# Mutating a minibinder against YjaH

The target was the uncharacterized protein YjaH of Escherichia coli.

Target sequence: MNSFNEGVVSPLLSFWRRSLMLAGALLLTACSHNSSLPPFTASGFAEDQGAVRIWRKDSGDNVHLLAVFSPWRSGDTTTREYRWQGDNLTLININVYSKPPVNIRARFDDRGDLSFMQRESDGEKQQLSNDQIDLYRYRADQIRQISDALRQGRVVLRQGRWHAMEQTVTTCEGQTIKPDLDSQAIAHIERRQSRSSVDVSVAWLEAPEGSQLLLVANSDFCRWQPNEKTF

Starting binder sequence: MRRRRRTRTVYLEFRKSDGTSVTFLIVLVDVDDDDGTTSKPAFIFRNYYDADGNLLSSSVIFRN

A model of the two together, with the target as the first chain:
């Protein structure tokens, strides 16, 4: 029954020879300076096994979220699509782009009760267990919470095709830009490019505090980017 | 009623060309109750570093 934190927490005290110091008092920033987020946003993060790219559209109290997982090593792209009305999860749609591909769908009514579920692979349809449904609902809750935090942090995904001579990127929308990445990130892109017979794709994160390289590969990253008008 | 707690941490590191950086740490805590398990952020933590890697400041935001 308890699902809330008890207020201010001072979780960190760490000293290293490299002069790491926690600043004195715990600083709480609850400032809302009344800037609105655009209804359609892109974000992302790295996890242990791969990169996650996230597209999200908020329309009234409806949230539509697509998470695209790209493994660092060999493996299959997985897309996870969710819809909520308010806090009510209404749709789970998962695709594993394996051979054969796997699709998992579940729908929930306005009371949160399961109204449809199906796993389909190789032309065959199967039911999901309650434990599998619980796992998928848990994952949906996690990704929405991460997305909320990334949006609060103004973390914005950029991606597109790399042009090695100019060190520029042509985005999925067709704009050519020079990514504001540090020399270590540029060197990483160039190393990966040197092993590729085609121009690589690059994805990176921008925040007010700087940038982070997210993913470099020779596949077409724009394949997975939804069109805002139809999302 | 006993609560089981698991945490998940998402780590991001943003760098500027001048060598300064910020780590952005999103911590999620699972809370079991009679209705099931939910994930809620316990806090969002940011550490700011100068170009030599010295910690300059920190901030923490709690979410429900």
């Amino acid at each position: 029954m308890n699902s809330f934190n008890e207020g201010v927490v001072s979780p960190l005290l760490s000293f290293w020879r490299r002069s790491l110091m926690l600043a004195g008092a715990l600083l709480l920033t609850a400032c809302s300076h009344n800037s609105s987020l655009p209804p359609f946003t892109a974000s992302g993060f790295a996890e242990d096994q791969g990169a996650v790219r996230i597209w999200r559209k908020d329309s009234g109290d409806n949230v539509h979220l697509l998470a695209v997982f790209s493994p660092w090593r060999s493996g299959d792209t997985t897309t996870r699509e969710y819809r909520w009305q308010g806090d009510n999860l209404t749709l789970i749609n998962i695709n594993v782009y394996s051979k054969p591909p796997v699709n998992i769908r579940a729908r929930f009514d306005d009371r949160g009760d399961l109204s449809f579920m199906q796993r389909e692979s190789d032309g065959e349809k199967q039911q999901l267990s309650n434990d599998q449904i619980d796992l998928y609902r848990y994952r949906a809750d996690q990704i929405r919470q991460i997305s909320d935090a990334l949006r609060q942090g103004r973390v914005v995904l950029r991606q597109g095709r790399w042009h090695a001579m100019e060190q520029t990127v042509t985005t999925c929308e067709g704009q050519t830009i020079k990514p504001d990445l540090d020399s270590q990130a540029i060197a990483h892109i160039e190393r990966r490019q040197s092993r590729s017979s085609v121009d690589v794709s690059v994805a990176w994160l921008e925040a007010p505090e700087g940038s982070q390289l997210l993913l470099v590969a020779n596949s077409d990253f724009c394949r997975w980017q939804p069109n805002e008008k139809t999302f | 009623m006993r609560r089981r707690r698991r945490t998940r941490t998402v780590y991001l590191e943003f760098r500027k060309s001048d060598g300064t950086s910020v780590t952005f740490l999103i911590v999620l805590v699972d809370v079991d109750d009679d209705d099931g398990t939910t994930s809620k952020p316990a806090f969002i933590f940011r550490n700011y570093y100068d170009a030599d890697g010295n910690l300059l400041s920190s901030s923490v935001i709690f979410r429900n």

All structures and binding effects described here were predicted by computation, not measured.

1. Binder arginine 15 was mutated to threonine and phenylalanine 45 to isoleucine. Arg15 had rested against target Asp182 and shared a backbone hydrogen bond with target Ser211, while Phe45 only grazed target Leu22. The variant scored far below the starting design, which remained the baseline. It could not be placed reliably on the target, so neither mutation could be singled out.

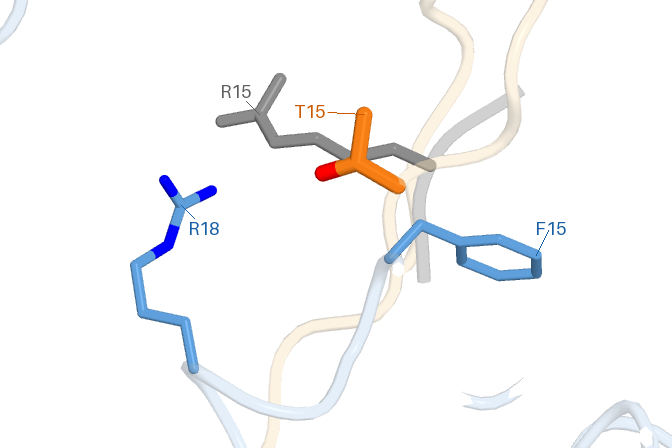
Arginine 15 to threonine, superimposed near target Phe15 and Arg18, with the old side chain gray, the new one orange and target residues blue. Only one of the repeated predictions is pictured each time, with dashes for its possible hydrogen bonds; the text follows the consensus of the predictions, so the two can differ.

2. This trial changed binder lysine 16 to arginine and serine 17 to lysine. Lys16 had touched target Glu209, and Ser17 had no lasting contact. Predicted affinity was higher, and the variant became the baseline. Arg16 hydrogen-bonded to the Glu209 backbone and Lys17 formed a salt bridge with target Asp180, although binder Tyr48 lost hold of Glu209. Either new bond to these acidic loops could explain the gain.

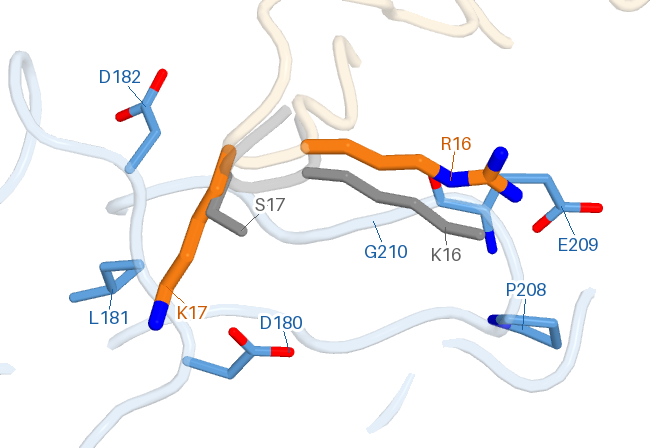
Lysine 16 to arginine and serine 17 to lysine, with target Asp180, Asp182 and Glu209.

3. Binder lysine 17 was changed to phenylalanine and arginine 46 to lysine. The old residues had formed salt bridges with target Asp180 and Glu209, respectively. The pair was predicted to be very harmful and was dropped. No dependable binding position emerged. Phenylalanine cannot form a salt bridge with aspartate, which may have contributed, but its effect was not isolated.

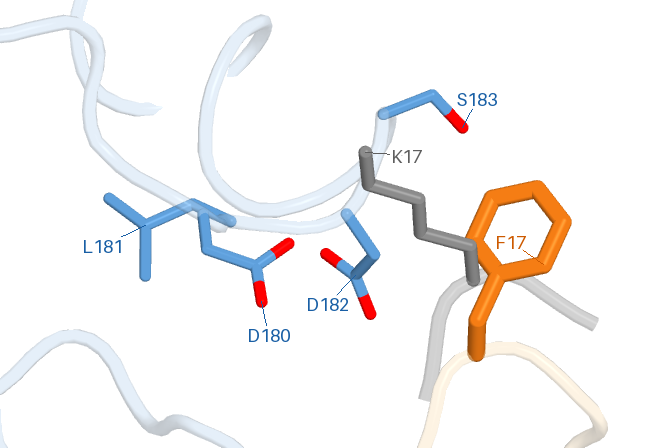
Lysine 17 to phenylalanine, beside target Asp180 through Ser183.

4. Binder valine 22, which lay against target Glu209, was mutated to lysine, and phenylalanine 45, then without a stable contact, to alanine. The modelled interface deteriorated sharply, and the baseline stood. Lys22 still touched Glu209 and Ala45 met target Phe15, but the binder shifted, and its Arg16 and Leu28 lost packing. Removing a large ring may have disturbed the binder's sheet, or position 22 may suit a compact residue.

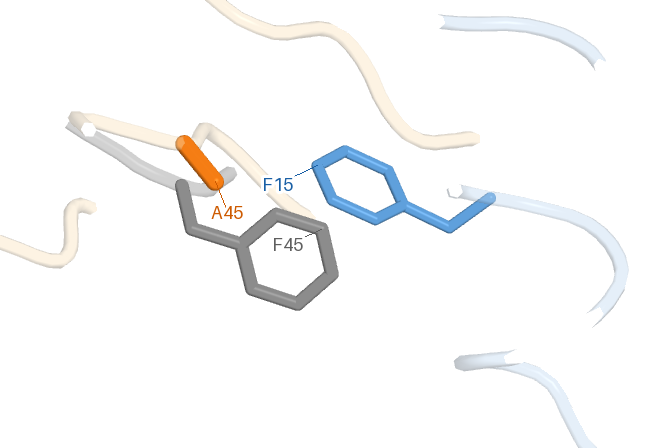
Phenylalanine 45 to alanine, overlaid near target Phe15.

5. The binder mutations were arginine 8 to tryptophan and arginine 63 to lysine. Arg8 had made a salt bridge with target Glu47 and a hydrogen bond to Gln142; Arg63 had paired with target Asp148 and touched Ala149. Predicted affinity was essentially unchanged, and neither was kept. Trp8 lay against target Gln142 and Ile146, while Lys63 preserved the Asp148 bridge and bonded to the target's Gln145 backbone. These contacts may have offset the lost Glu47 bridge.

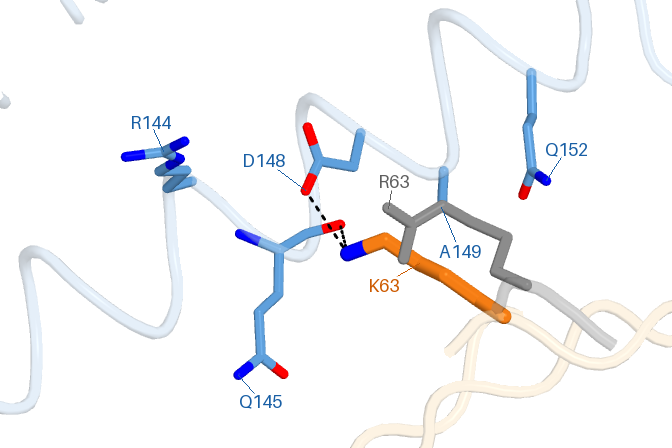
Arginine 63 to lysine, overlaid beside target Gln145, Asp148 and Ala149.

6. Binder leucine 12, in contact with target Leu150, was mutated to lysine. This single change was expected to reduce affinity greatly and was discarded. The model no longer settled on a clear arrangement, probably because a charged side chain is costly to bury against a hydrophobic patch.

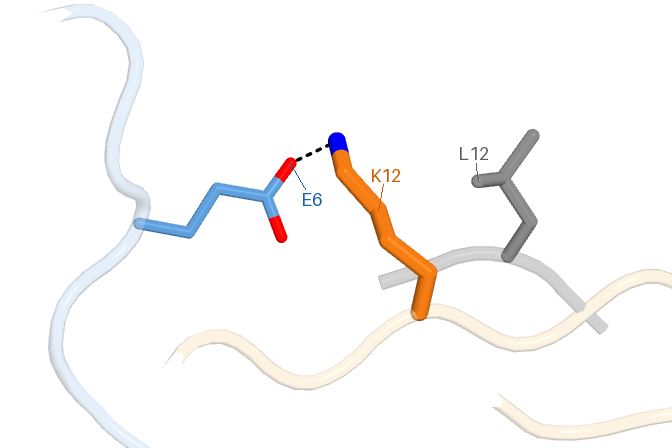
Leucine 12 to lysine, overlaid near target Glu6.

7. Binder arginine 8, the partner of target Glu47 and Gln142, was changed to asparagine, and valine 60, which had no regular partner, to serine. The variant scored about level with the baseline and was not adopted. Asn8 hydrogen-bonded to target Tyr138, and Ser60 stayed out of contact. As in trial 5, the Glu47 salt bridge appeared replaceable.

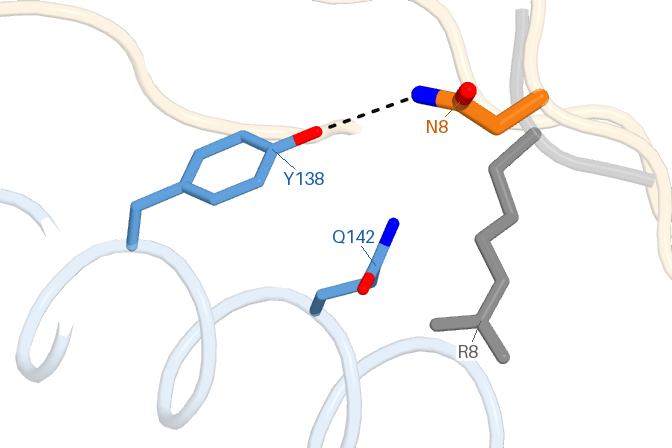
Arginine 8 to asparagine, overlaid beside target Tyr138 and Gln142.

8. Binder lysine 17, salt-bridged to target Asp180, was mutated to histidine. The change was predicted to be harmless but offered no gain, so lysine stayed. His17 hydrogen-bonded to Asp180, suggesting that a polar partner could serve this aspartate about as well as a fully charged one.

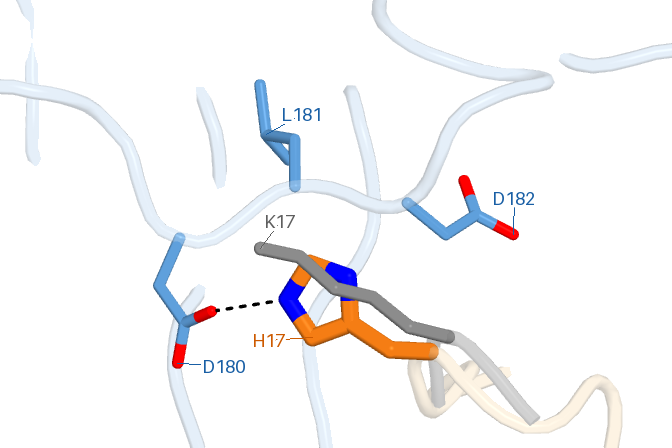
Lysine 17 to histidine, overlaid beside target Asp180, Leu181 and Asp182.

9. Binder serine 39, which made no persistent target contact in the baseline, was changed to leucine. The modelled interface improved, and Leu39 was carried forward. It made no steady contact either, but the binder shifted: Arg15 gained a hydrogen bond to target Gln184, and Arg46 left target Glu209 for Ala149. Any benefit was probably indirect, perhaps because leucine suits a strand better than serine does.

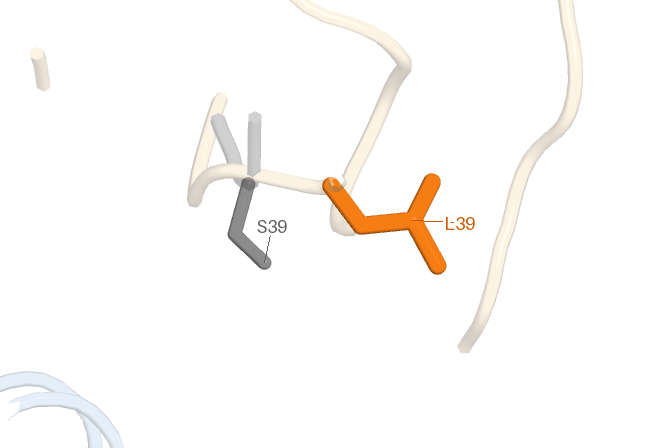
Serine 39 to leucine in overlay, with no target residue near enough to draw.

10. Binder arginine 16 was mutated to alanine and glycine 53 to leucine. Arg16 had bonded to the backbone of target Glu209, whereas Gly53 sat in a loop without a lasting contact. Predicted affinity was much lower, and both were rejected. No trustworthy complex was obtained. Loss of the Arg16 bond and strain in a loop deprived of flexible glycine were both plausible causes.

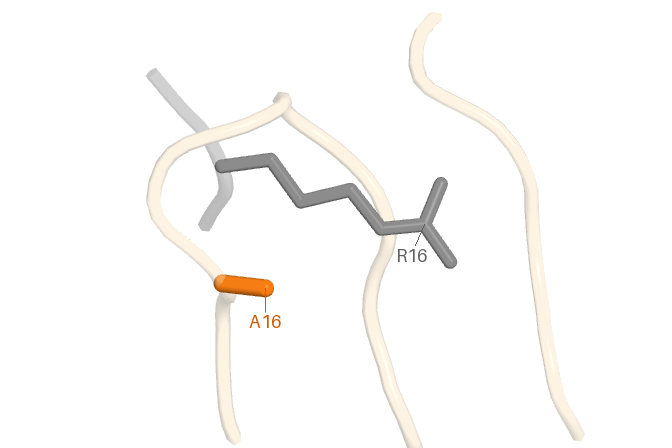
Arginine 16 to alanine in overlay, with no target residue within drawing range.

11. This trial changed binder isoleucine 44, which leaned on target Gln145, to glutamine, and asparagine 64, which lacked a steady partner, to lysine. The result scored far below the baseline and was set aside. Gln44 hydrogen-bonded to Gln145 and Lys64 paired with target Asp87, but binder Arg15 lost its bonds to target Asp182 and Gln184. The new polar contacts apparently did not repay what the shift cost.

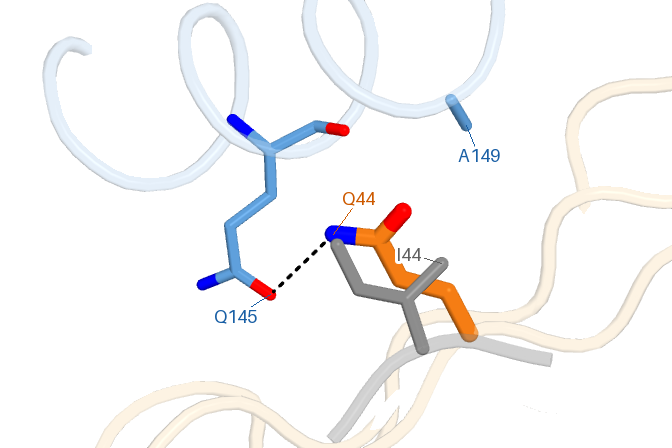
Isoleucine 44 to glutamine, with target Gln145 and Ala149.

12. Binder valine 22, next to target Glu209, was mutated to tyrosine. The mutation was expected to reduce affinity, so valine was retained. Tyr22 still touched Glu209, but binder Phe14 lost its contact there, and binder Ile44 and Arg46 lost packing on the target helix. The bulkier side chain may have displaced the binder, a reading also consistent with lysine in trial 4.

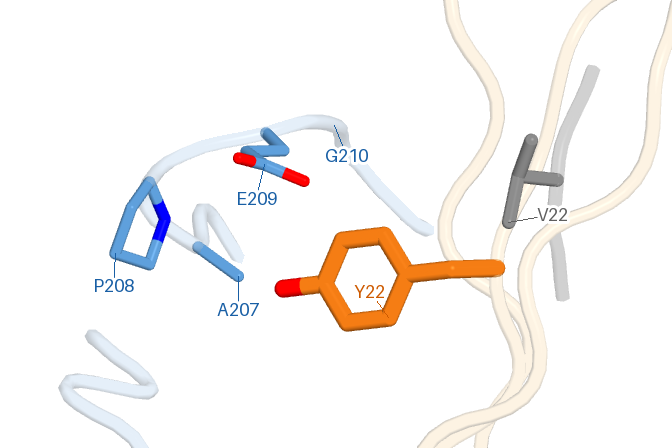
Valine 22 to tyrosine, overlaid beside target Ala207 through Gly210.

13. Binder phenylalanine 43 was changed to tyrosine and tyrosine 48 to arginine. Phe43 had no consistent contact, and Tyr48 had returned to lie against target Glu209. The modelled interface was about as good as before, and the baseline was kept. Tyr43 reached target Leu22, while Arg48 only brushed Glu209. Placing a positive charge near that acid had not produced a salt bridge.

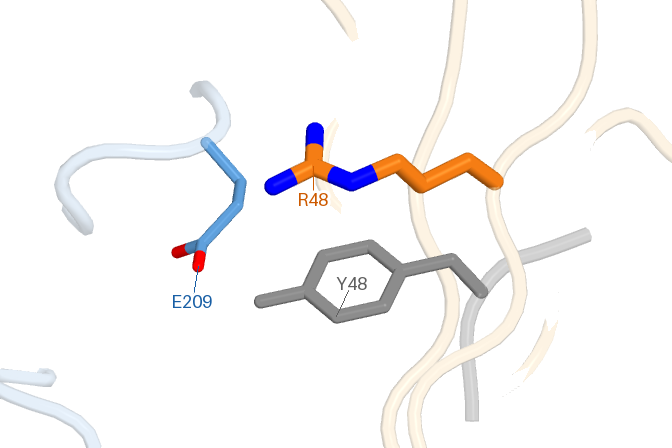
Tyrosine 48 to arginine, overlaid near target Glu209.

14. The binder mutations were glutamate 13 to tyrosine and serine 58 to methionine. Glu13 had used its backbone to bond with target Gln212, and Ser58 had no stable contact. Together they were predicted to be severely harmful, and neither was kept. Tyr13 retained the backbone bond and Met58 met target Phe15, Ser19 and Leu22, but binder Phe14 and Arg16 lost contacts with target Glu209. The added packing may have come at the expense of that loop.

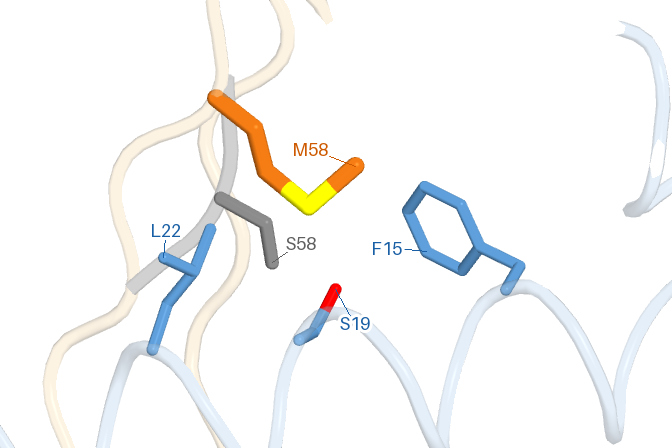
Serine 58 to methionine, overlaid beside target Phe15, Ser19 and Leu22.

15. Binder isoleucine 44 was mutated to asparagine and arginine 63 to glutamine. Ile44 had touched target Gln145; Arg63 had paired with target Asp148, close to the like charge of target Arg144. Predicted affinity was far lower, and the baseline remained. The binding position became uncertain. Trial 11 had also made position 44 polar, pointing to a hydrophobic preference, though losing the Asp148 bridge could matter as much.

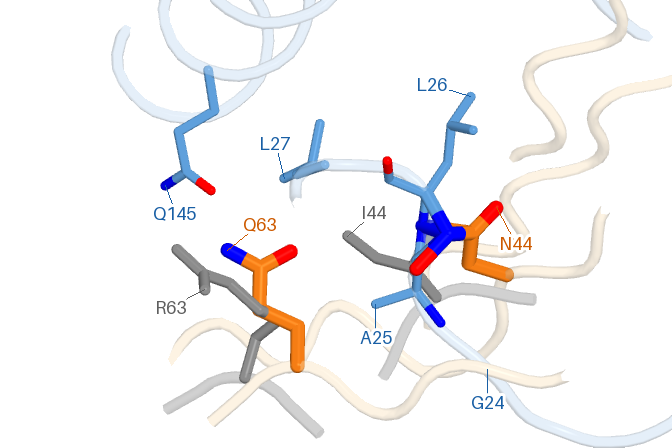
Isoleucine 44 to asparagine and arginine 63 to glutamine, overlaid near target Gly24 through Leu27 and Gln145.

16. Binder arginine 6 and arginine 46 were each changed to isoleucine. Arg6 had skimmed target Tyr138, and Arg46 had rested on target Ala149 and Gln152. The pair was expected to enhance affinity and joined the baseline. Ile6 had no lasting contact, Ile46 kept both partners, and binder Phe24 and Ser59 gained contacts with target Gly153 and Gln152, respectively. With the Arg46 salt bridge already gone, a hydrophobic, strand-favoring residue may have fitted better, although either mutation could be responsible.

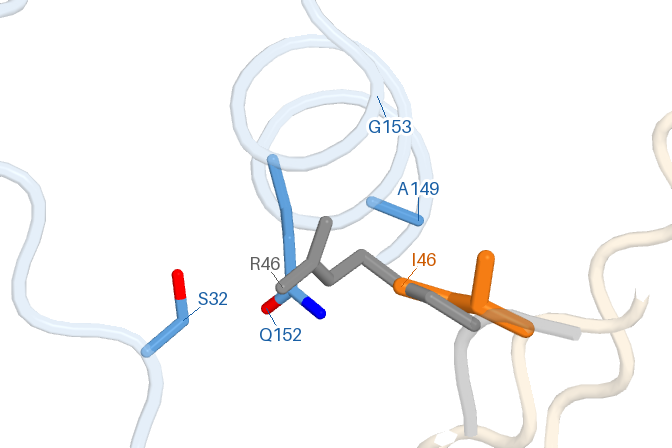
Arginine 46 to isoleucine, with target Ala149, Gln152 and Gly153.

The best design combined Arg16 and Lys17 from trial 2, Leu39 from trial 9, and Ile6 and Ile46 from trial 16. It scored far above the start, and its interface was predicted with confidence.

Final binder sequence: MRRRRITRTVYLEFRRKDGTSVTFLIVLVDVDDDDGTTLKPAFIFINYYDADGNLLSSSVIFRN

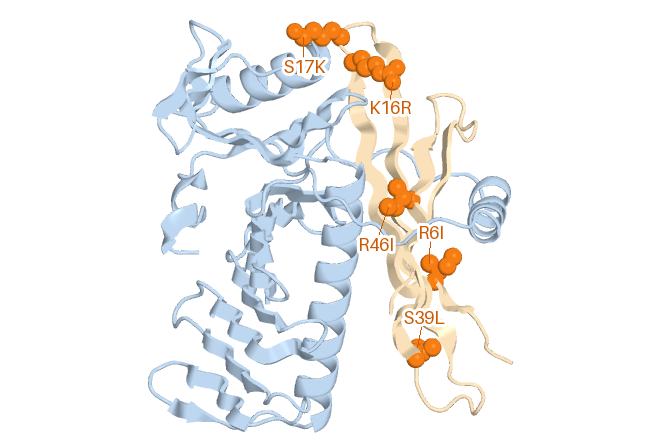
The final complex, with the target pale blue, the binder pale orange and side chains that differ from the start as orange spheres.

The predictions favored a binder that laid a hydrophobic sheet across the target helix around Gln145, Ile146, Ala149 and Leu150. Binder Val10, Leu12, Ile26, Leu28, Ile44 and Ile46 formed that surface, with aromatic Phe14 and Phe24 against target Val155. Backbone bonds from binder positions 13 and 15 held the target strand at Gln212 and Ser211.

Around this core, the models favored basic or hydrogen-bonding side chains facing acidic sites: binder Arg15 at target Asp182, Arg16 at the Glu209 backbone, lysine or histidine 17 at Asp180, and arginine or lysine 63 at Asp148. They also preferred compact valine at binder position 22 and leucine at 39, while position 8 was tolerant. They disfavored lysine at 12 and bulk at 22. On the weaker evidence of paired mutations, they also argued against polar residues at 44, replacing binder Phe45, and adding outlying contacts that cost the hold on the target's acidic loops.